The target is inorganic diphosphatase from Bacteroidota.

Target sequence: MINPWHDVSIGPNSPEYVTGVIEIPKGSKGKYELDKESGMLLLDRVLFSAVHYPANYGFIPQTFCEDHDPLDILIISQIDIPSMTLVKAKVIGVMRMIDGGEADDKIIAVAADDQSVNYYEDISELPPHLMKETHRFFRGL

Starting nanobody binder, numbered sequentially along the chain: QVQLVESGGGLVQAGGSLRLSCAASGFTFSSYISYWYRQAPGKEREWVAAIWPGGSLIEYADSVKGRFTISRDNAKNTVYLQMNSLKPEDTAVYYCYVLGTGKYWGQGTQVTVSA

Structure prediction before any mutation:
Amino acid sequence: MINPWHDVSIGPNSPEYVTGVIEIPKGSKGKYELDKESGMLLLDRVLFSAVHYPANYGFIPQTFCEDHDPLDILIISQIDIPSMTLVKAKVIGVMRMIDGGEADDKIIAVAADDQSVNYYEDISELPPHLMKETHRFFRGL
Amino acid sequence: QVQLVESGGGLVQAGGSLRLSCAASGFTFSSYISYWYRQAPGKEREWVAAIWPGGSLIEYADSVKGRFTISRDNAKNTVYLQMNSLKPEDTAVYYCYVLGTGKYWGQGTQVTVSA
Repeated sequence: MINPWHDVSIGPNSPEYVTGVIEIPKGSKGKYELDKESGMLLLDRVLFSAVHYPANYGFIPQTFCEDHDPLDILIISQIDIPSMTLVKAKVIGVMRMIDGGEADDKIIAVAADDQSVNYYEDISELPPHLMKETHRFFRGL
Repeated sequence: QVQLVESGGGLVQAGGSLRLSCAASGFTFSSYISYWYRQAPGKEREWVAAIWPGGSLIEYADSVKGRFTISRDNAKNTVYLQMNSLKPEDTAVYYCYVLGTGKYWGQGTQVTVSA
């Protein structure tokens, strides 16, 4: 069985582009997490109220360390990308989050092969409401 | 106002060491991806090293692996590049670059490695 934590190669030796593994498609009301031991998705919960994931959400496999989860990544695209999809992503910034007094930063990226978004170079170029809504979503989650 | 100020550059003989510093003001860069780039005369700027938020990922260009070490001191809001076993081909202007809620470049510090 392929384990996405260990068996998925990182992209080019350049921090501008990374490979992301999608756990949760844009628009999902389900919060899925990759189960490290089995390599399968676990449904953690169905979101309360009418909120939905504002972008495709997952992790960067290369950031796994012994006692910590991988870095979280939001991959902006015009499409909803299915769970367990490898996406070449251009990193355009970081959204800072504080959860319980600790940093819980989200890497913000665009799908490198999606021409509708791949021209963005940093978060300030995104539609202003997108980042505000994303920040509110995760604060309320 | 956001500023990145590099320091620590200079002239050194091949085989020597230098430590570059990049001090940030006007923002807390612990939630930024911090990078070092360099540009030799007549060449394109090239990536050297990166350190990600929380120190969870550190990456180096192949040409500097094993010789350079990037680190970060969040209390001093400073990123470092320890450069050991320097070679003449390391001669360049070294730039600090950070990416987070915005993106910022420093003005650069010259490193010259003589044979």

All structures, and all verdicts on whether a mutation strengthens, weakens or maintains binding, come from computation rather than measurement.

## Variant 1: position 53

In the binder's CDR2, p.Pro53Ala is predicted to diminish binding sharply, and the starting design remains the current lead. Pro53 only grazes target Val94 and Asp105, yet the alanine variant cannot be placed reliably. Such slight contacts do not explain the loss; proline's rigid ring may instead hold the loop in shape.

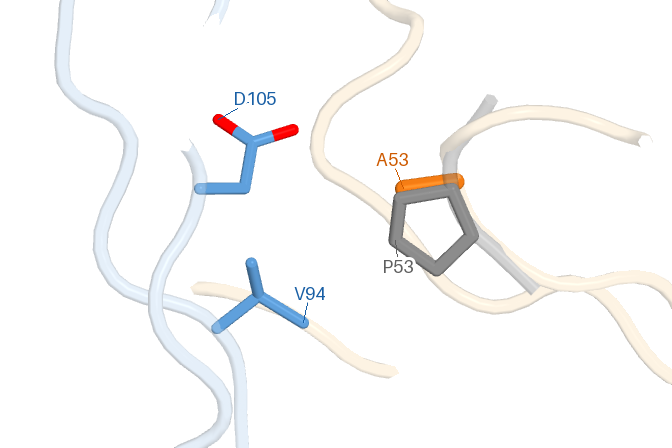
Close-up of p.Pro53Ala overlaid on the earlier design's pose, with the old side chain gray, the new one orange and target Val94 and Asp105 blue. The close-ups each come from a single predicted structure, whose polar contacts are dashed; some don't hold up in repeat predictions, and the text doesn't count them.

## Variant 2: position 101

The CDR3 mutation p.Thr101Trp is computed to be favorable and is carried forward. Threonine makes only marginal contact with target Val94 and Ile123. Tryptophan lies against target Met95 and the helical residues Ile123 and Met131, and its backbone hydrogen-bonds to that of Val94. Binder Ser30 also gains a hydrogen bond to target Arg96. The large indole ring probably covers a hydrophobic patch that threonine is too small to fill.

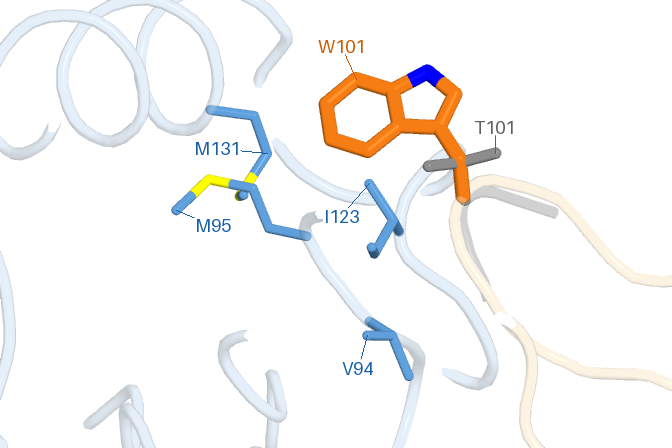
Close-up of p.Thr101Trp with target Val94, Met95, Ile123 and Met131.

## Variant 3: position 52

With p.Trp52Gln in CDR2, the design ranks far lower than the current lead, and the mutation is dropped. Trp52 rests against target Val18, Ile60, Leu71, Val91 and Ile107, whereas glutamine yields no dependable model of the complex. A flexible, polar amide is likely a poor substitute for an aromatic ring among these aliphatic side chains.

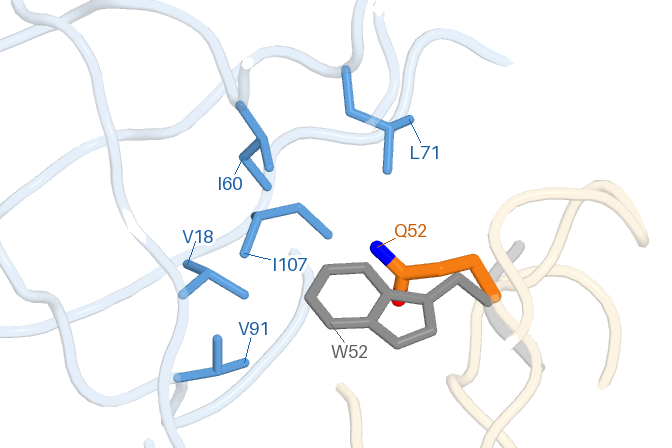
Close-up of p.Trp52Gln overlaid on the earlier design's pose, with target Val18, Ile60, Leu71, Val91 and Ile107.

## Variant 4: position 59

Predicted binding is essentially unchanged by p.Glu59Asp in CDR2, so the current lead stands. Glutamate brushes target Gln62, and the shorter aspartate brushes target Ile10 instead. Neither acid engages the target appreciably, which may be why the exchange matters so little.

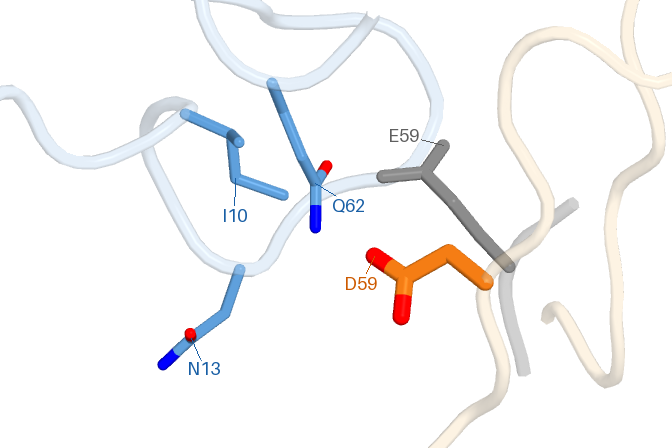
Close-up of p.Glu59Asp with target Ile10, Asn13 and Gln62.

## Variant 5: position 99

The calculation strongly disfavors p.Leu99Tyr in CDR3, and leucine is retained. Leu99 sits against the target strand at Val91, Ile92 and Gly93. With tyrosine, the binding arrangement becomes uncertain, suggesting that a longer, rigid side chain with a polar tip does not fit this space.

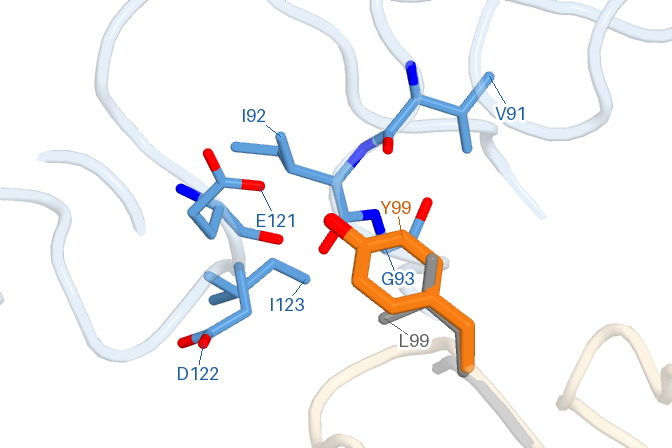
Close-up of p.Leu99Tyr overlaid on the earlier design's pose, with target Val91, Ile92, Gly93, Glu121, Asp122 and Ile123.

## Variant 6: position 100

A large drop in affinity is expected from p.Gly100Ala in CDR3, which is not kept. Gly100 forms a main-chain hydrogen bond with the backbone of target Val94, while the alanine variant has no trustworthy pose. Even a methyl group may obstruct this close approach, or the loop may need backbone angles that glycine adopts most readily.

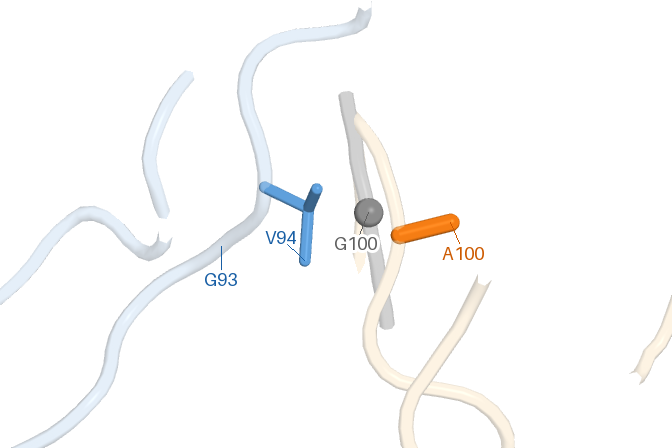
Close-up of p.Gly100Ala with target Gly93 and Val94.

## Variant 7: position 31

In CDR1, p.Ser31Phe is computed to be unfavorable, leaving the current lead in place. Serine lies against target Arg96 and hydrogen-bonds to both it and Asp105. Phenylalanine touches these residues and Val94 but forms neither bond. The added nonpolar contact apparently fails to compensate for removing a hydroxyl partner from the charged pair.

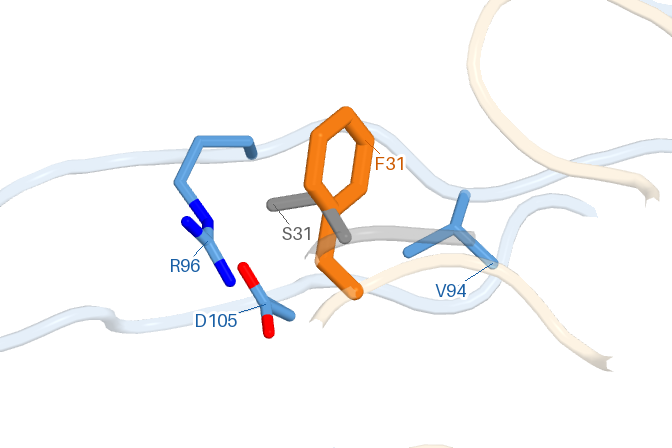
Close-up of p.Ser31Phe with target Val94, Arg96 and Asp105.

## Variant 8: position 100

The p.Gly100Ile variant ranks far below the current lead and is set aside. Where glycine pairs with the backbone of target Val94, isoleucine leaves the complex without a reliable model. Its β-branch adds bulk directly beside the main chain, plausibly aggravating the problem seen with alanine.

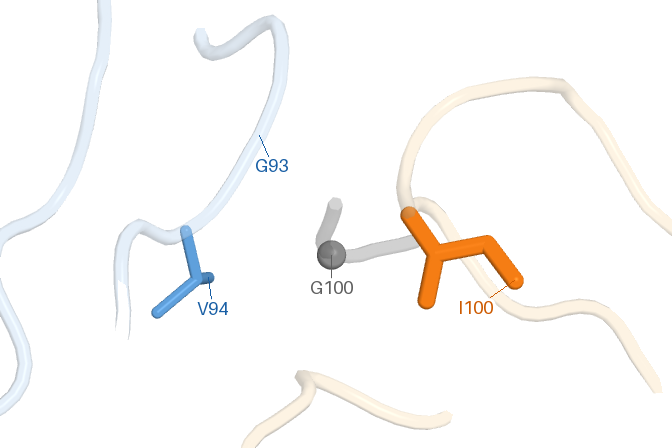
Close-up of p.Gly100Ile overlaid on the earlier design's pose, with target Gly93 and Val94.

## Variant 9: position 99

Introducing p.Leu99Trp is predicted to diminish binding greatly, so leucine stays. Its contacts with target Val91, Ile92 and Gly93 give way to an uncertain placement of the binder. Tryptophan is strongly hydrophobic, so size and shape seem a likelier obstacle than polarity for both aromatic substitutions.

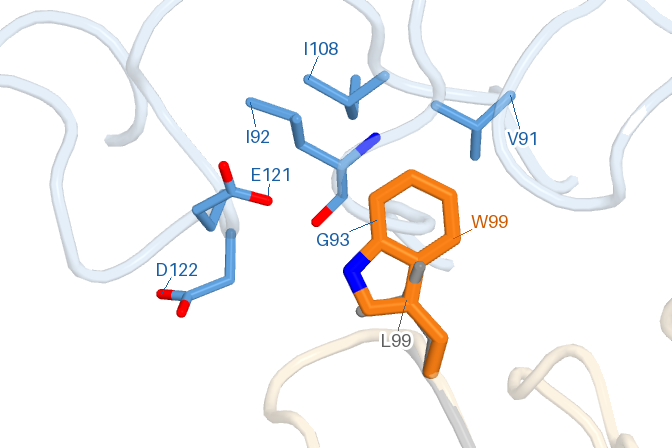
Close-up of p.Leu99Trp overlaid on the earlier design's pose, with target Val91, Ile92, Gly93, Ile108, Glu121 and Asp122.

## Variant 10: position 52

The mutation p.Trp52Tyr is expected to enhance affinity and joins p.Thr101Trp in the current lead. Tyrosine keeps the contacts with target Leu71 and Ile107 but gives up Val18, Ile60 and Val91. Elsewhere, binder framework residue Trp47 gains contact with target Asn13, and binder Ser30 loses its hydrogen bond to target Arg96. These contacts do not readily explain the gain. Taken with the glutamine result, it suggests that an aromatic ring matters here and that a smaller one sits more comfortably.

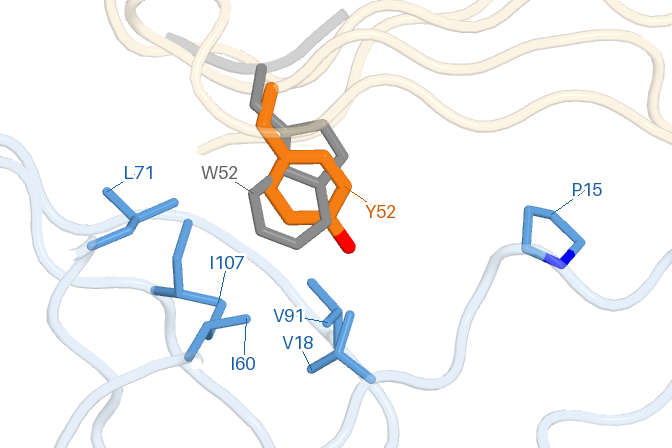
Close-up of p.Trp52Tyr with target Pro15, Val18, Ile60, Leu71, Val91 and Ile107.

## Variant 11: position 100

The calculation heavily disfavors p.Gly100Leu, and the current lead keeps its glycine. That residue's backbone bond to target Val94 is replaced by a complex that cannot be modelled with confidence. Leucine lacks a β-branch yet fares like alanine and isoleucine, implying that the difficulty lies in having a side chain at all.

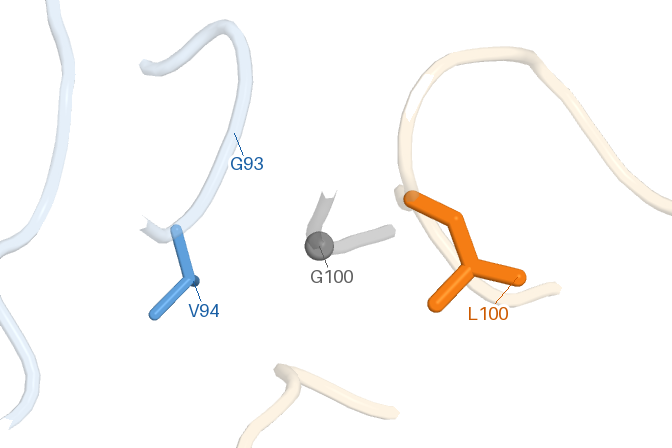
Close-up of p.Gly100Leu overlaid on the earlier design's pose, with target Gly93 and Val94.

## Variant 12: position 30

In CDR1, p.Ser30Arg is computed to be highly unfavorable and is discarded. Serine in the current lead only skims target Arg96 and Asp105, and arginine only skims Asp105, but the binder's pose shifts. Binder Thr28 and Trp47 lose contact with target Arg96 and Asn13, respectively, while binder Ile33 gains contact with target Ile107. Crowding or charge repulsion near Arg96 could account for the displacement.

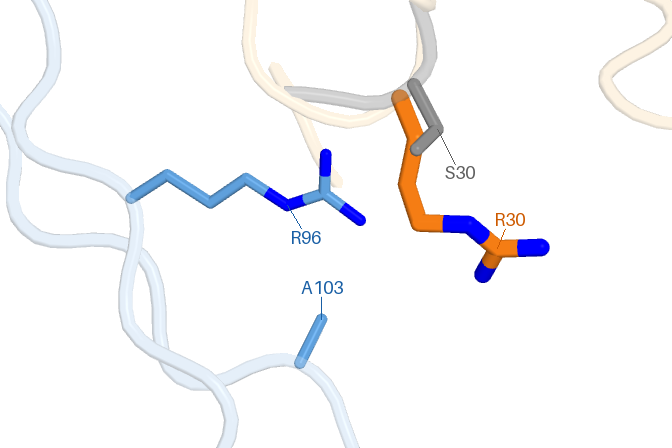
Close-up of p.Ser30Arg with target Arg96 and Ala103.

## Variant 13: position 28

The CDR1 variant p.Thr28Ile ranks about level with the current lead and does not replace it. Threonine both touches and hydrogen-bonds to target Arg96; isoleucine preserves only the nonpolar contact. This bond therefore seems dispensable, or is offset by the larger hydrophobic side chain.

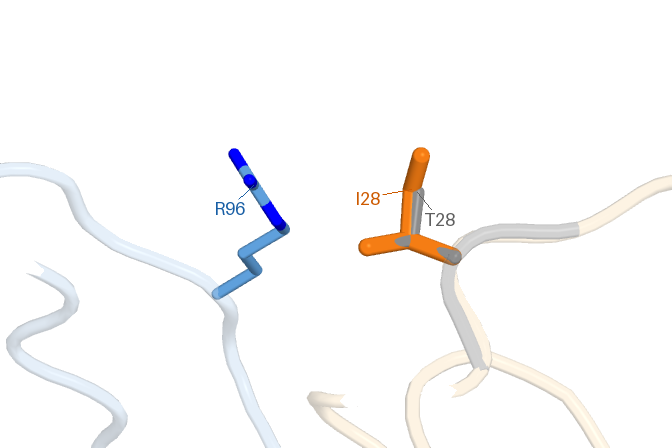
Close-up of p.Thr28Ile with target Arg96.

## Variant 14: position 99

Affinity is expected to be reduced by p.Leu99Ile, which is not adopted. Isoleucine retains leucine's contact with target Gly93 but loses Val91 and Ile92. Binder Trp101 also loses its backbone bond to target Val94 and its contact with Met95, and binder Thr28 parts from target Arg96.

New interactions appear to be insufficient compensation: binder Ile33 meets target Ile107, and binder Tyr35 and Lys103 hydrogen-bond to the backbones of target Pro15 and Glu121, respectively. Because the isomers differ in branching rather than size, leucine's shape probably helps seat CDR3 along the strand.

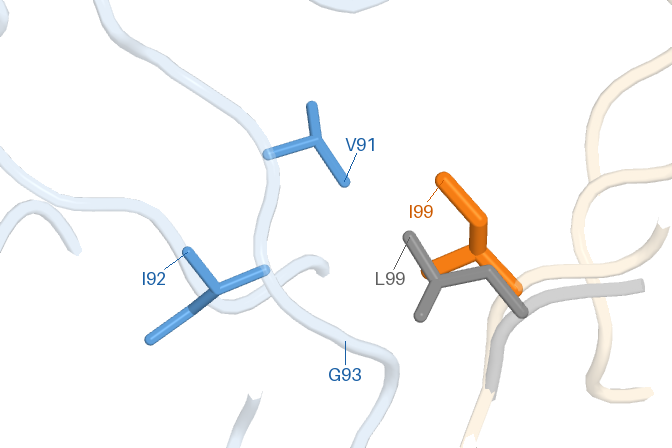
Close-up of p.Leu99Ile with target Val91, Ile92 and Gly93.

## Variant 15: position 59

The charge reversal p.Glu59Arg is predicted to boost binding and enters the current lead. Glutamate here only grazes target Ile10. Arginine lies along target Asn13 and hydrogen-bonds to the backbones of Pro12, Ser14 and Tyr17. Its long side chain and guanidinium group can donate bonds to backbone carbonyls, which plausibly explains the advantage over either acid. Elsewhere, binder Ser30 regains its bond to target Arg96, and binder Pro53 and Leu57 gain contacts with target Asp105 and Thr63, respectively.

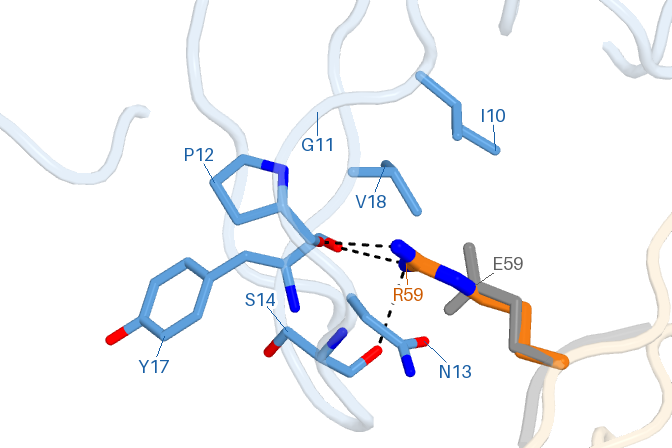
Close-up of p.Glu59Arg with target Ile10, Gly11, Pro12, Asn13, Ser14, Tyr17 and Val18.

## Final design and target preferences

The best design overall carries p.Trp52Tyr+p.Glu59Arg+p.Thr101Trp. It ranks far higher than the starting nanobody, and its interface is predicted with confidence.

Final sequence: QVQLVESGGGLVQAGGSLRLSCAASGFTFSSYISYWYRQAPGKEREWVAAIYPGGSLIRYADSVKGRFTISRDNAKNTVYLQMNSLKPEDTAVYYCYVLGWGKYWGQGTQVTVSA

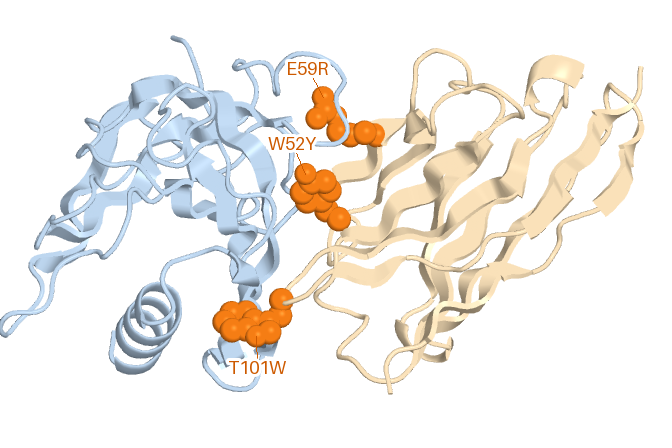
The whole final complex, with the target pale blue, the binder pale orange and the side chains that differ from the start as orange spheres.

Along the target strand from Val91 to Met95, the predictions favor a closely fitted CDR3. Binder position 99 does best with leucine, position 100 with glycine, whose backbone pairs with target Val94, and position 101 with a large aromatic that reaches target Met95, Ile123 and Met131. Binder Lys103 adds a salt bridge to target Asp122, although no variant tests it.

In CDR2, the calculations prefer tyrosine at 52 against target Leu71 and Ile107, proline at 53, and arginine at 59 to engage the target backbone between Pro12 and Tyr17. Binder framework residues Trp47, Tyr60 and Asp62, also untested, meet the same region at Asn13. Beside target Arg96 and Asp105, small hydroxyl side chains are favored at binder positions 30 and 31, while position 28 tolerates threonine or isoleucine.

The predictions argue against adding a side chain at binder position 100, aromatic or β-branched residues at 99, removing the ring at 52 or 53, and bulky substitutions at 30 or 31.